A phenylalanine on a helix near the target's N-terminus sits at the heart of this site, with a tyrosine and a leucine one turn along. The target is an XRE family transcriptional regulator from an unclassified Pantoea, possibly just one domain of it, and the binder is a 76-residue minibinder. All structures here are computed, and every statement about binding is a prediction drawn from them, with nothing measured.

Target: MDGHTSPARFLAYLLTEHDISETQLCDRCGLDSDIAWAFLAGHLPVTQTLAEQLGTVFHSPGFWLTRQAIWMRARSDADAQAGCDGTPPC

Starting binder: SLEELVRRIVNGEDAEEIVARAVREMPSREEARRLAERAYEELRRRLADRPELDLYIENVYGMFLSHISAKFILAQ

Folding the sequences together gives this model.
Amino acid sequence: MDGHTSPARFLAYLLTEHDISETQLCDRCGLDSDIAWAFLAGHLPVTQTLAEQLGTVFHSPGFWLTRQAIWMRARSDADAQAGCDGTPPC
Amino acid sequence: SLEELVRRIVNGEDAEEIVARAVREMPSREEARRLAERAYEELRRRLADRPELDLYIENVYGMFLSHISAKFILAQ
């Protein structure tokens, strides 16, 4: 039940589970293809603009912002304990 | 069924997979949305004494609606 899947991984799961292309995603959400690629690759966080774009189709902007916040908190805790990123504890 | 779906989520099973499968099995967007709303209400009821889970419950509902949009709106 952890709910700690990153927003990017969640979106990737949606696309894969339902056979949605990045082109379809960008068209429906009004996303620049470069932004969509970078987000799905884990290089961009959920910004306010991205949350609003995704939230027009996928529930709401608040949903995406909340997932980002939960994931960032969990990642920060894991980094402190070196459990999730592969960096040895100091 | 709704009861089994909710029970599995309350017991900590993988909610995203449970939601994805439930939505995949729905015959229409309307029925899937009704399922999502009933599941949300039941989760709120069963976990009402656990306010630390409010965000988790909201997250489950958002996953439902996101999978519904993906299946019935985008995958056309």

That phenylalanine is target F10. Binder helix 4 lays M63, S66 and H67 against it, then runs on to meet target V57, I20 and R28 with L74. From helix 2, binder E16 rests on target F10 and Y13, and binder R24 forms a salt bridge with target E17. Each mutant is compared with the parent, meaning the best design so far.

With E17L and A20S in binder helix 2, predicted affinity is similar to the parent's. Binder position 17 only grazes target Y13 as either glutamate or leucine. S20 keeps the alanine's contact with Y13 and hydrogen-bonds to target E17, while binder E16 gains a salt bridge with target R67. Such polar contacts may barely repay the water they displace. Neither change is kept.

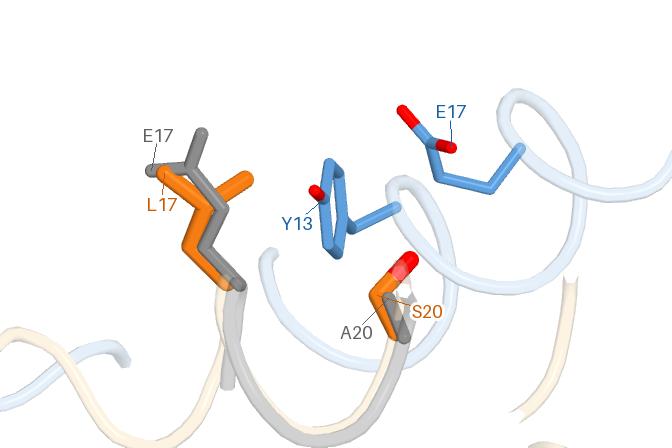
Binder changes A20S and E17L beside target Y13 and E17, with old side chains gray, new ones orange and target residues blue. These views use one predicted model apiece and draw its polar contacts as dashes; a bond that most other predictions lack is treated as absent in the text.

The N59Q mutant is predicted to be a better binder than the parent. The asparagine, in helix 4, hydrogen-bonds to target R67. Glutamine keeps that bond, adds one to the backbone of target F63, and lies against target H4, F63, R67 and I70. The extra methylene probably lets the amide reach further while the chain beneath it packs. Elsewhere, binder E16 pairs with target R67 and binder L53 meets target M1. This mutant becomes the parent.

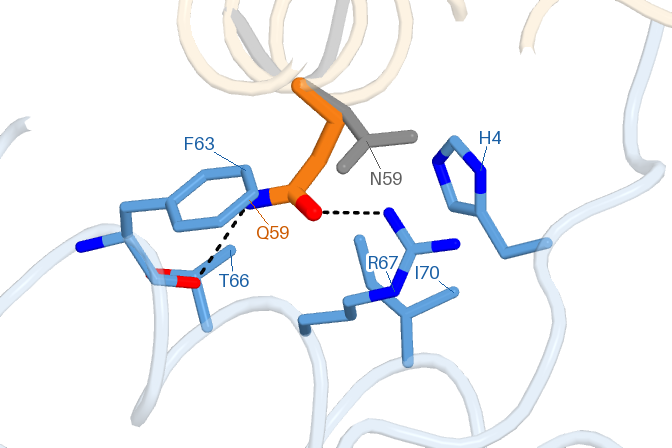
Binder change N59Q with target H4, F63, T66, R67 and I70.

The short version for G62N with I73G: likely far worse binding. In the parent, these helix 4 residues make only glancing contact, G62 with target H59 and F63, and I73 with target R28. The mutant yields no reliable pose, so there are no new contacts to read. Asparagine might crowd a close approach, or glycine might loosen the helix end. The parent stands.

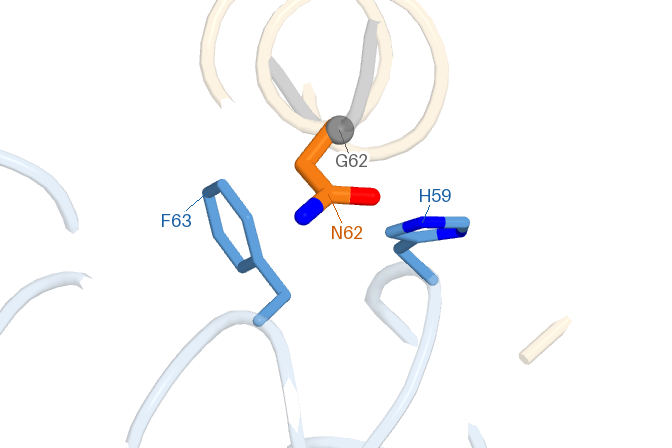
Binder change G62N near target H59 and F63, with the mutant laid onto the earlier design's pose.

Were the binder to take on E16T, the expected result would be no real change in binding. The glutamate hydrogen-bonds to target T5, pairs with target R67 and rests on target F10 and Y13. Threonine retains only Y13, and binder Q59 loses target H4. Giving up so much at so little cost suggests that the glutamate's polar bonds contribute little on balance. The change is not kept.

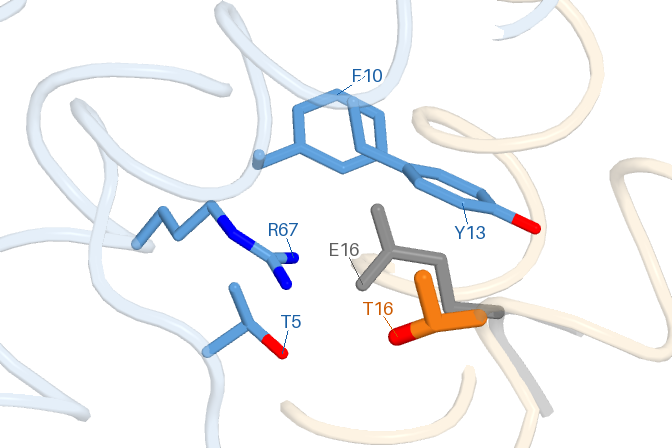
Binder change E16T with target T5, F10, Y13 and R67.

For E16V with H67V, predicted affinity is lower than the parent's. V16 stays on target F10 and Y13 without the polar bonds. In helix 4, binder H67 had covered target F10, Y13 and L14 and hydrogen-bonded to target H18, whereas valine reaches only L14. Binder L55 and Q59 gain target T66, but Y56 and Q59 lose target H4. Since E16T is tolerated, the missing histidine is the likelier cause. Both changes are dropped.

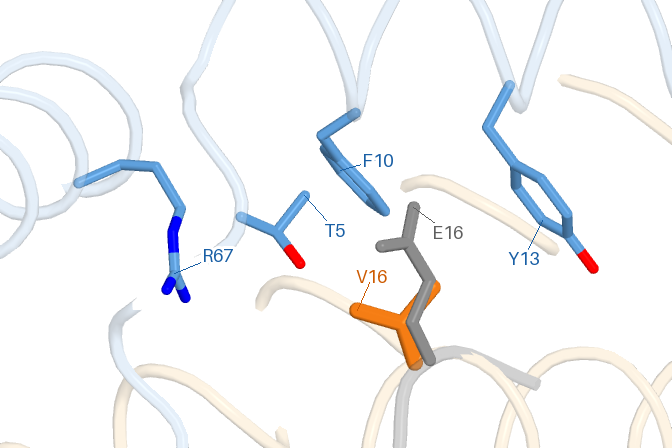
Binder change E16V with target T5, F10, Y13 and R67.

The mutant carrying E16Y and H67V is predicted to bind the target less well than the parent. Y16 lies on target F10 and Y13, V67 again touches only target L14, and binder A20 comes away from target Y13 and E17. A similar outcome with very different residues at 16 points toward H67V, although it is never tried alone. Histidine probably suits this spot by offering both a flat ring and a hydrogen bond. The parent is unchanged.

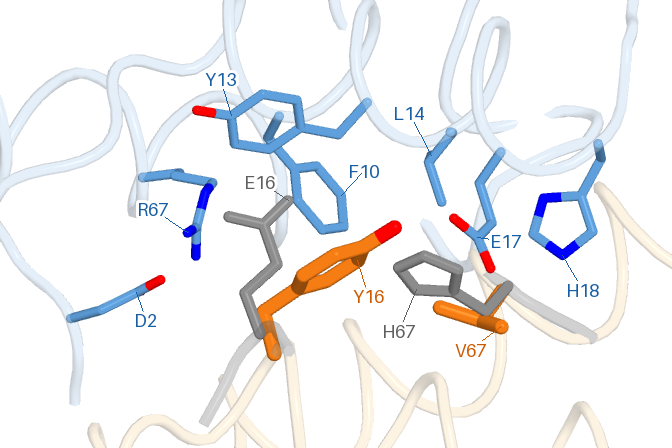
Binder changes E16Y and H67V with target D2, F10, Y13, L14, E17, H18 and R67.

In brief, S69W with L74I likely means worse binding. Toward the end of helix 4, tryptophan keeps the serine's contacts with target V57 and F58 and adds target R28, but loses the hydrogen bond to the V57 backbone. Isoleucine holds only target I20, giving up the leucine's packing on R28 and V57 and its backbone hydrogen bond to target Q24. Bulk at 69 or the earlier branching at 74 could unseat this end. Neither is kept.

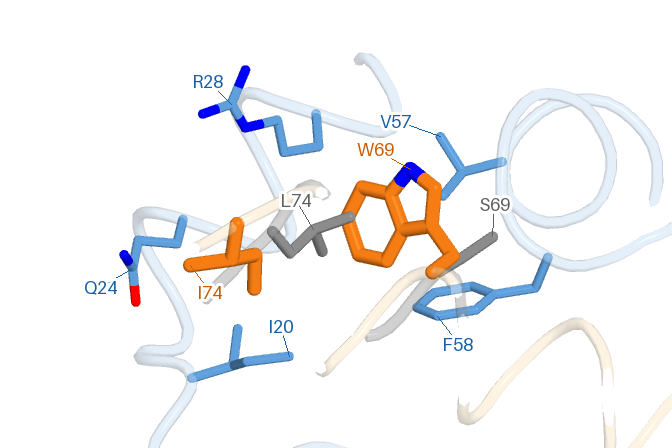
Binder changes L74I and S69W with target I20, Q24, R28, V57 and F58.

Giving the binder V10F and M63Y would bring a predicted loss of binding. V10, in helix 1, brushes target M1, and phenylalanine there finds no lasting contact. Y63 keeps the methionine's contacts with target F10 and F63, and also packs against and hydrogen-bonds to target R67. However, binder Q59 loses its bond to the target F63 backbone, and both Y56 and Q59 lose target H4. The rigid ring may displace its neighbors, though V10F could contribute. The parent stays.

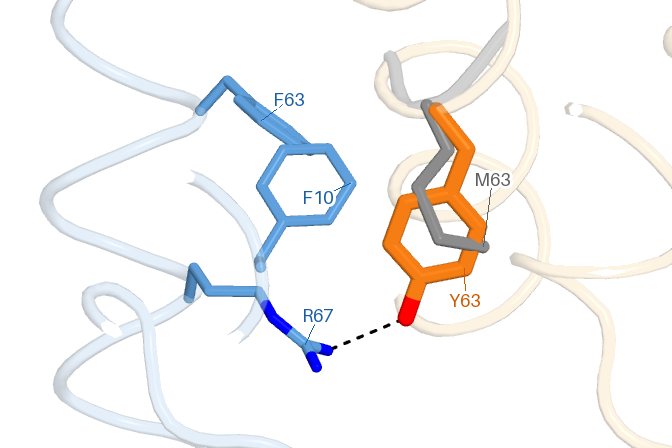
Binder change M63Y with target F10, F63 and R67.

With I9V and L65F, modelled affinity is about level with the parent's. Binder position 9, in helix 1, skims target M1 either way. In helix 4, phenylalanine rests on target H59 as leucine does, and binder K71 slips off target H18. The larger ring finds no new partner, which may be why it adds nothing. Neither change is carried forward.

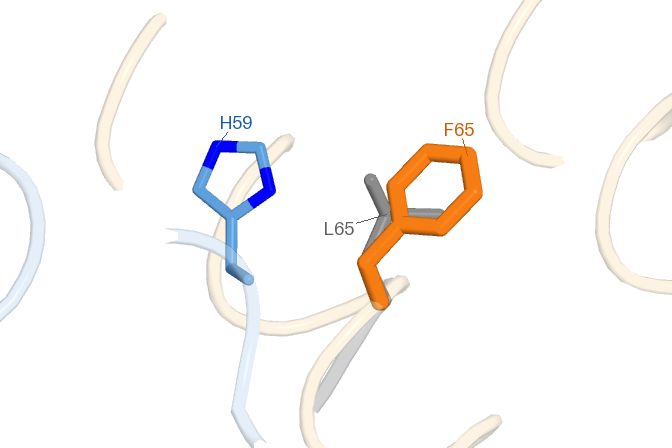
Binder change L65F with target H59.

The G12M and A20M mutant is predicted to be about as good a binder as the parent. Loop residue G12 is just within reach of target M1, and methionine there makes no consistent contact. M20 meets the same target Y13 and E17 as alanine, while binder K71 again loses target H18. Position 20 seems to have room for several side chains without rewarding those tried. The parent is retained.

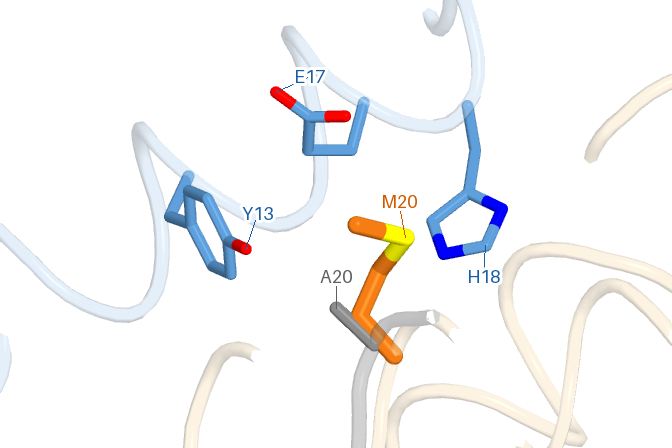
Binder change A20M with target Y13, E17 and H18.

The short version for Y56K with S69T: likely better binding. At 56, in helix 4, lysine keeps the tyrosine's contacts with target M1 and H4, reaches target I70, and hydrogen-bonds to H4 through its own backbone. T69 stays on target V57 but gives up the serine's hydrogen bond and target F58. Binder I9, L55 and M63 gain target M1, T66 and R67 respectively, while the E16 salt bridge lapses. A flexible lysine may let this end settle closer, but the credit cannot be divided. Both changes enter the parent.

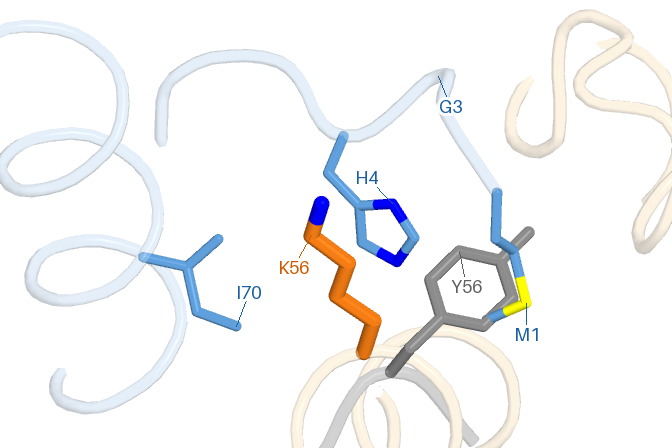
Binder change Y56K with target M1, G3, H4 and I70.

Were the binder to take on R8A and I73Y, binding would be expected to weaken. Position 8, in helix 1, has no persistent target contact before or after. Where isoleucine grazes target R28, Y73 bonds to it through the backbone, which needs no ring. Further off, binder I9 loses target M1, E16 loses target T5 and K56 loses target I70. The pose may shift, but the local contacts do not explain why. Neither change is kept.

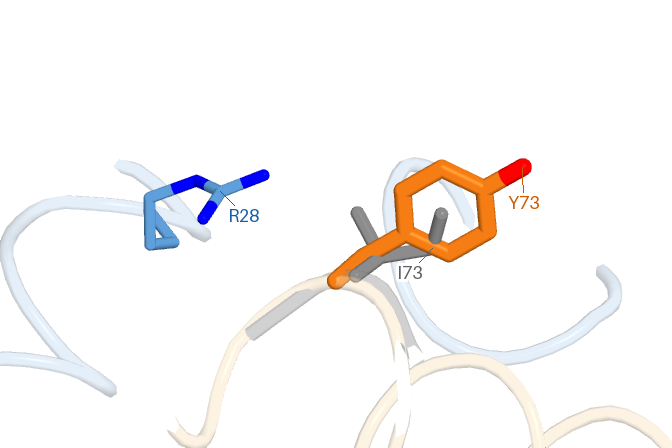
Binder change I73Y with target R28.

For T69L with I73W, predicted affinity is far lower than the parent's. Threonine sits against target V57, whereas leucine only brushes V57, F58 and H59. W73 does add packing on target R28 and V57, yet binder K56 and Q59 both lose target I70. Extra bulk at one end of helix 4 may lever the other out of place, consistent with the earlier mutants carrying S69W and I73Y. The parent stands.

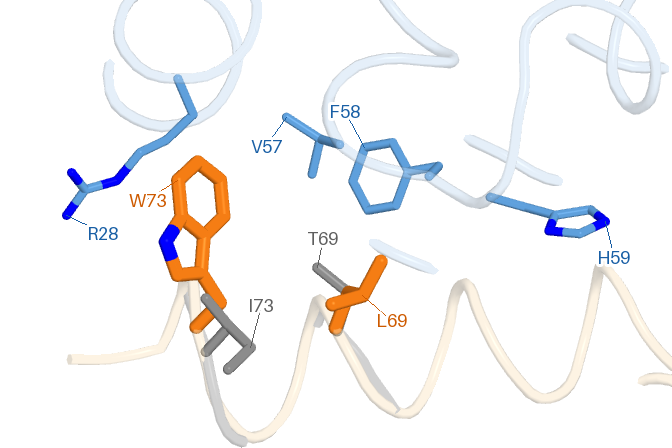
Binder changes I73W and T69L with target R28, V57, F58 and H59.

The V60A and K71R mutant is predicted to be a worse binder than the parent. In helix 4, valine lightly touches target M1 and H4, and alanine falls short of both. Arginine, like lysine, merely skims target H18. Binder I9 also loses M1, and K56 and Q59 lose H4, so V60 may help support the target's N-terminal stretch. Both changes are dropped.

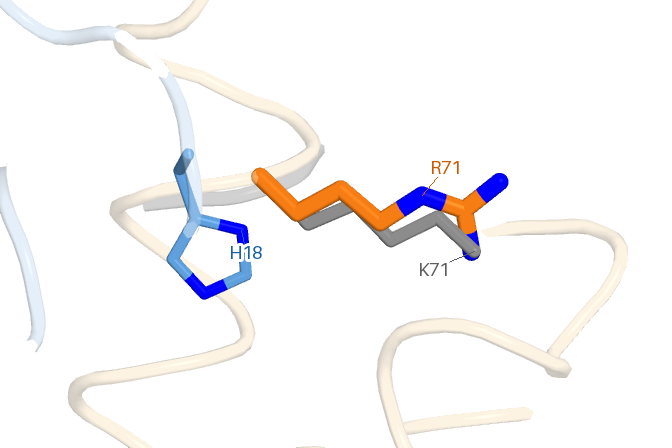
Binder change K71R with target H18.

In brief, M63F with S66L likely means far worse binding. In the parent, binder M63 lies on target F10, F63 and R67, and binder S66 fits against target F10, L14 and F58. No dependable pose emerges for the mutant. Both new side chains suit a hydrophobic patch chemically, so overfilling is a plausible cause, though either could be responsible. The parent is unchanged.

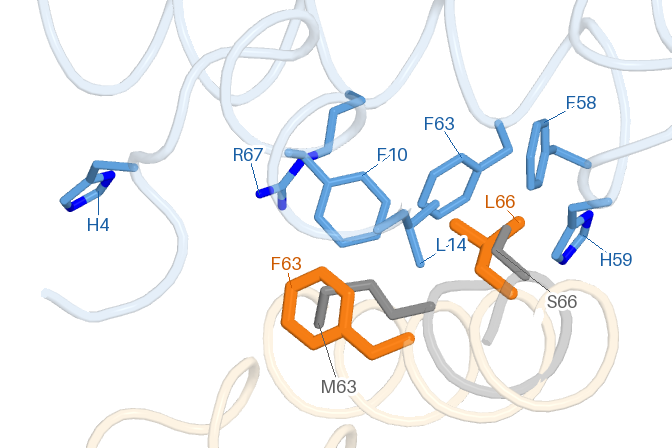
Binder changes S66L and M63F with target H4, F10, L14, F58, H59, F63 and R67.

Giving the binder D14L would bring a large predicted loss of binding. The aspartate, in the loop before helix 2, hardly reaches target G3. Leucine packs against target H4, while binder M63 loses target R67. These small differences do not account for the drop. Aspartate often caps the start of a helix, and losing such a role is one possibility. The change is not kept.

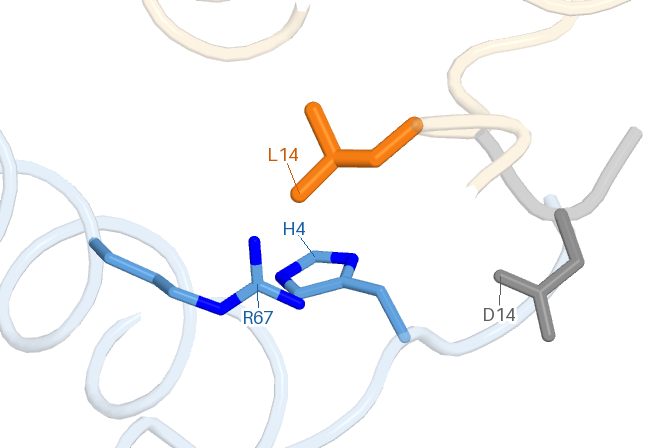
Binder change D14L near target H4 and R67, with the old binder laid onto the new pose.

With E16L and Y40L, predicted affinity is higher than the parent's. L16 gives up the hydrogen bond to target T5 but stays on target F10 and Y13. Position 40, in helix 3, has no regular target contact in either form. Binder I9 and K56 gain hydrogen bonds to the target M1 backbone, K56 loses target H4, and binder Q59 trades target I70 for T66. Leucine plausibly covers the aromatic pair without burying a charge, though Y40L may act through the binder's fold. Both changes are kept.

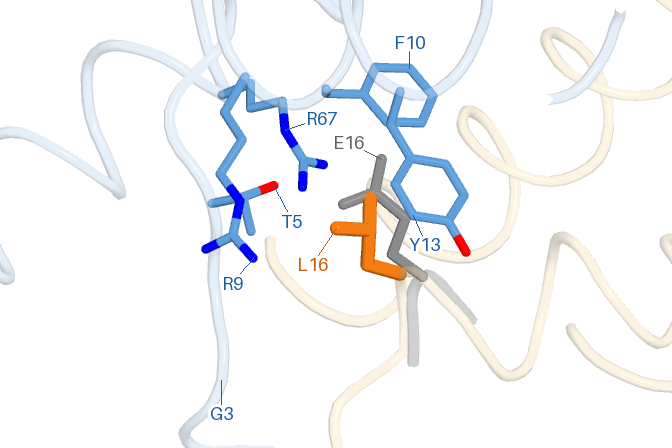
Binder change E16L with target G3, T5, R9, F10, Y13 and R67.

This mutant is the best design overall. It carries E16L, Y40L, Y56K, N59Q and S69T, has a confidently modelled interface, and is predicted to bind far better than the starting binder.

Final binder: SLEELVRRIVNGEDALEIVARAVREMPSREEARRLAERALEELRRRLADRPELDLKIEQVYGMFLSHITAKFILAQ

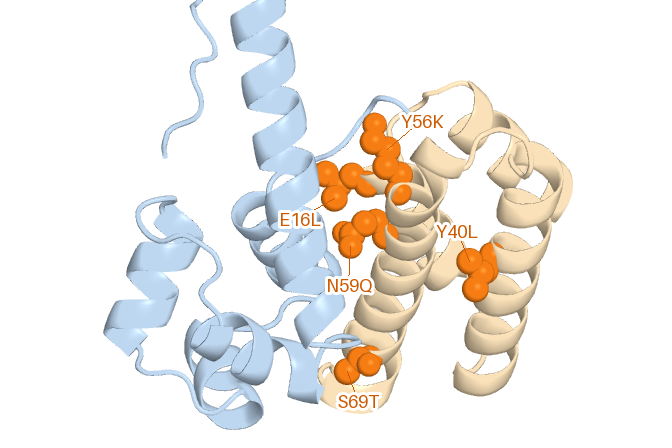
The whole final complex, with the target pale blue, the binder pale orange and side chains that differ from the start as orange spheres.

The predictions favor close-fitting cover for the patch around target F10, Y13 and L14. In the binder, that means flexible methionine at 63, small serine at 66, histidine at 67 with its bond to target H18, and leucine at 16. Toward target F63 and R67 they favor glutamine at 59, the only gain traced to a single change. Lysine at 56 and valine at 60 accompany good contact with the target's N-terminus. At the other end, the favored arrangement is a small residue at 69 and leucine at 74, against target V57.

Binder positions 17, 20 and 65 appear tolerant of the changes tried. The predictions argue against replacing binder D14 with leucine, shrinking H67, or adding bulk at 63, 66, 69 and 73, and they suggest leaving G62 and I73 alone. Most of those warnings rest on paired changes. Across them, a larger side chain that gains a local contact often accompanies lost contacts elsewhere, so the fit of helix 4 as a whole seems to matter most.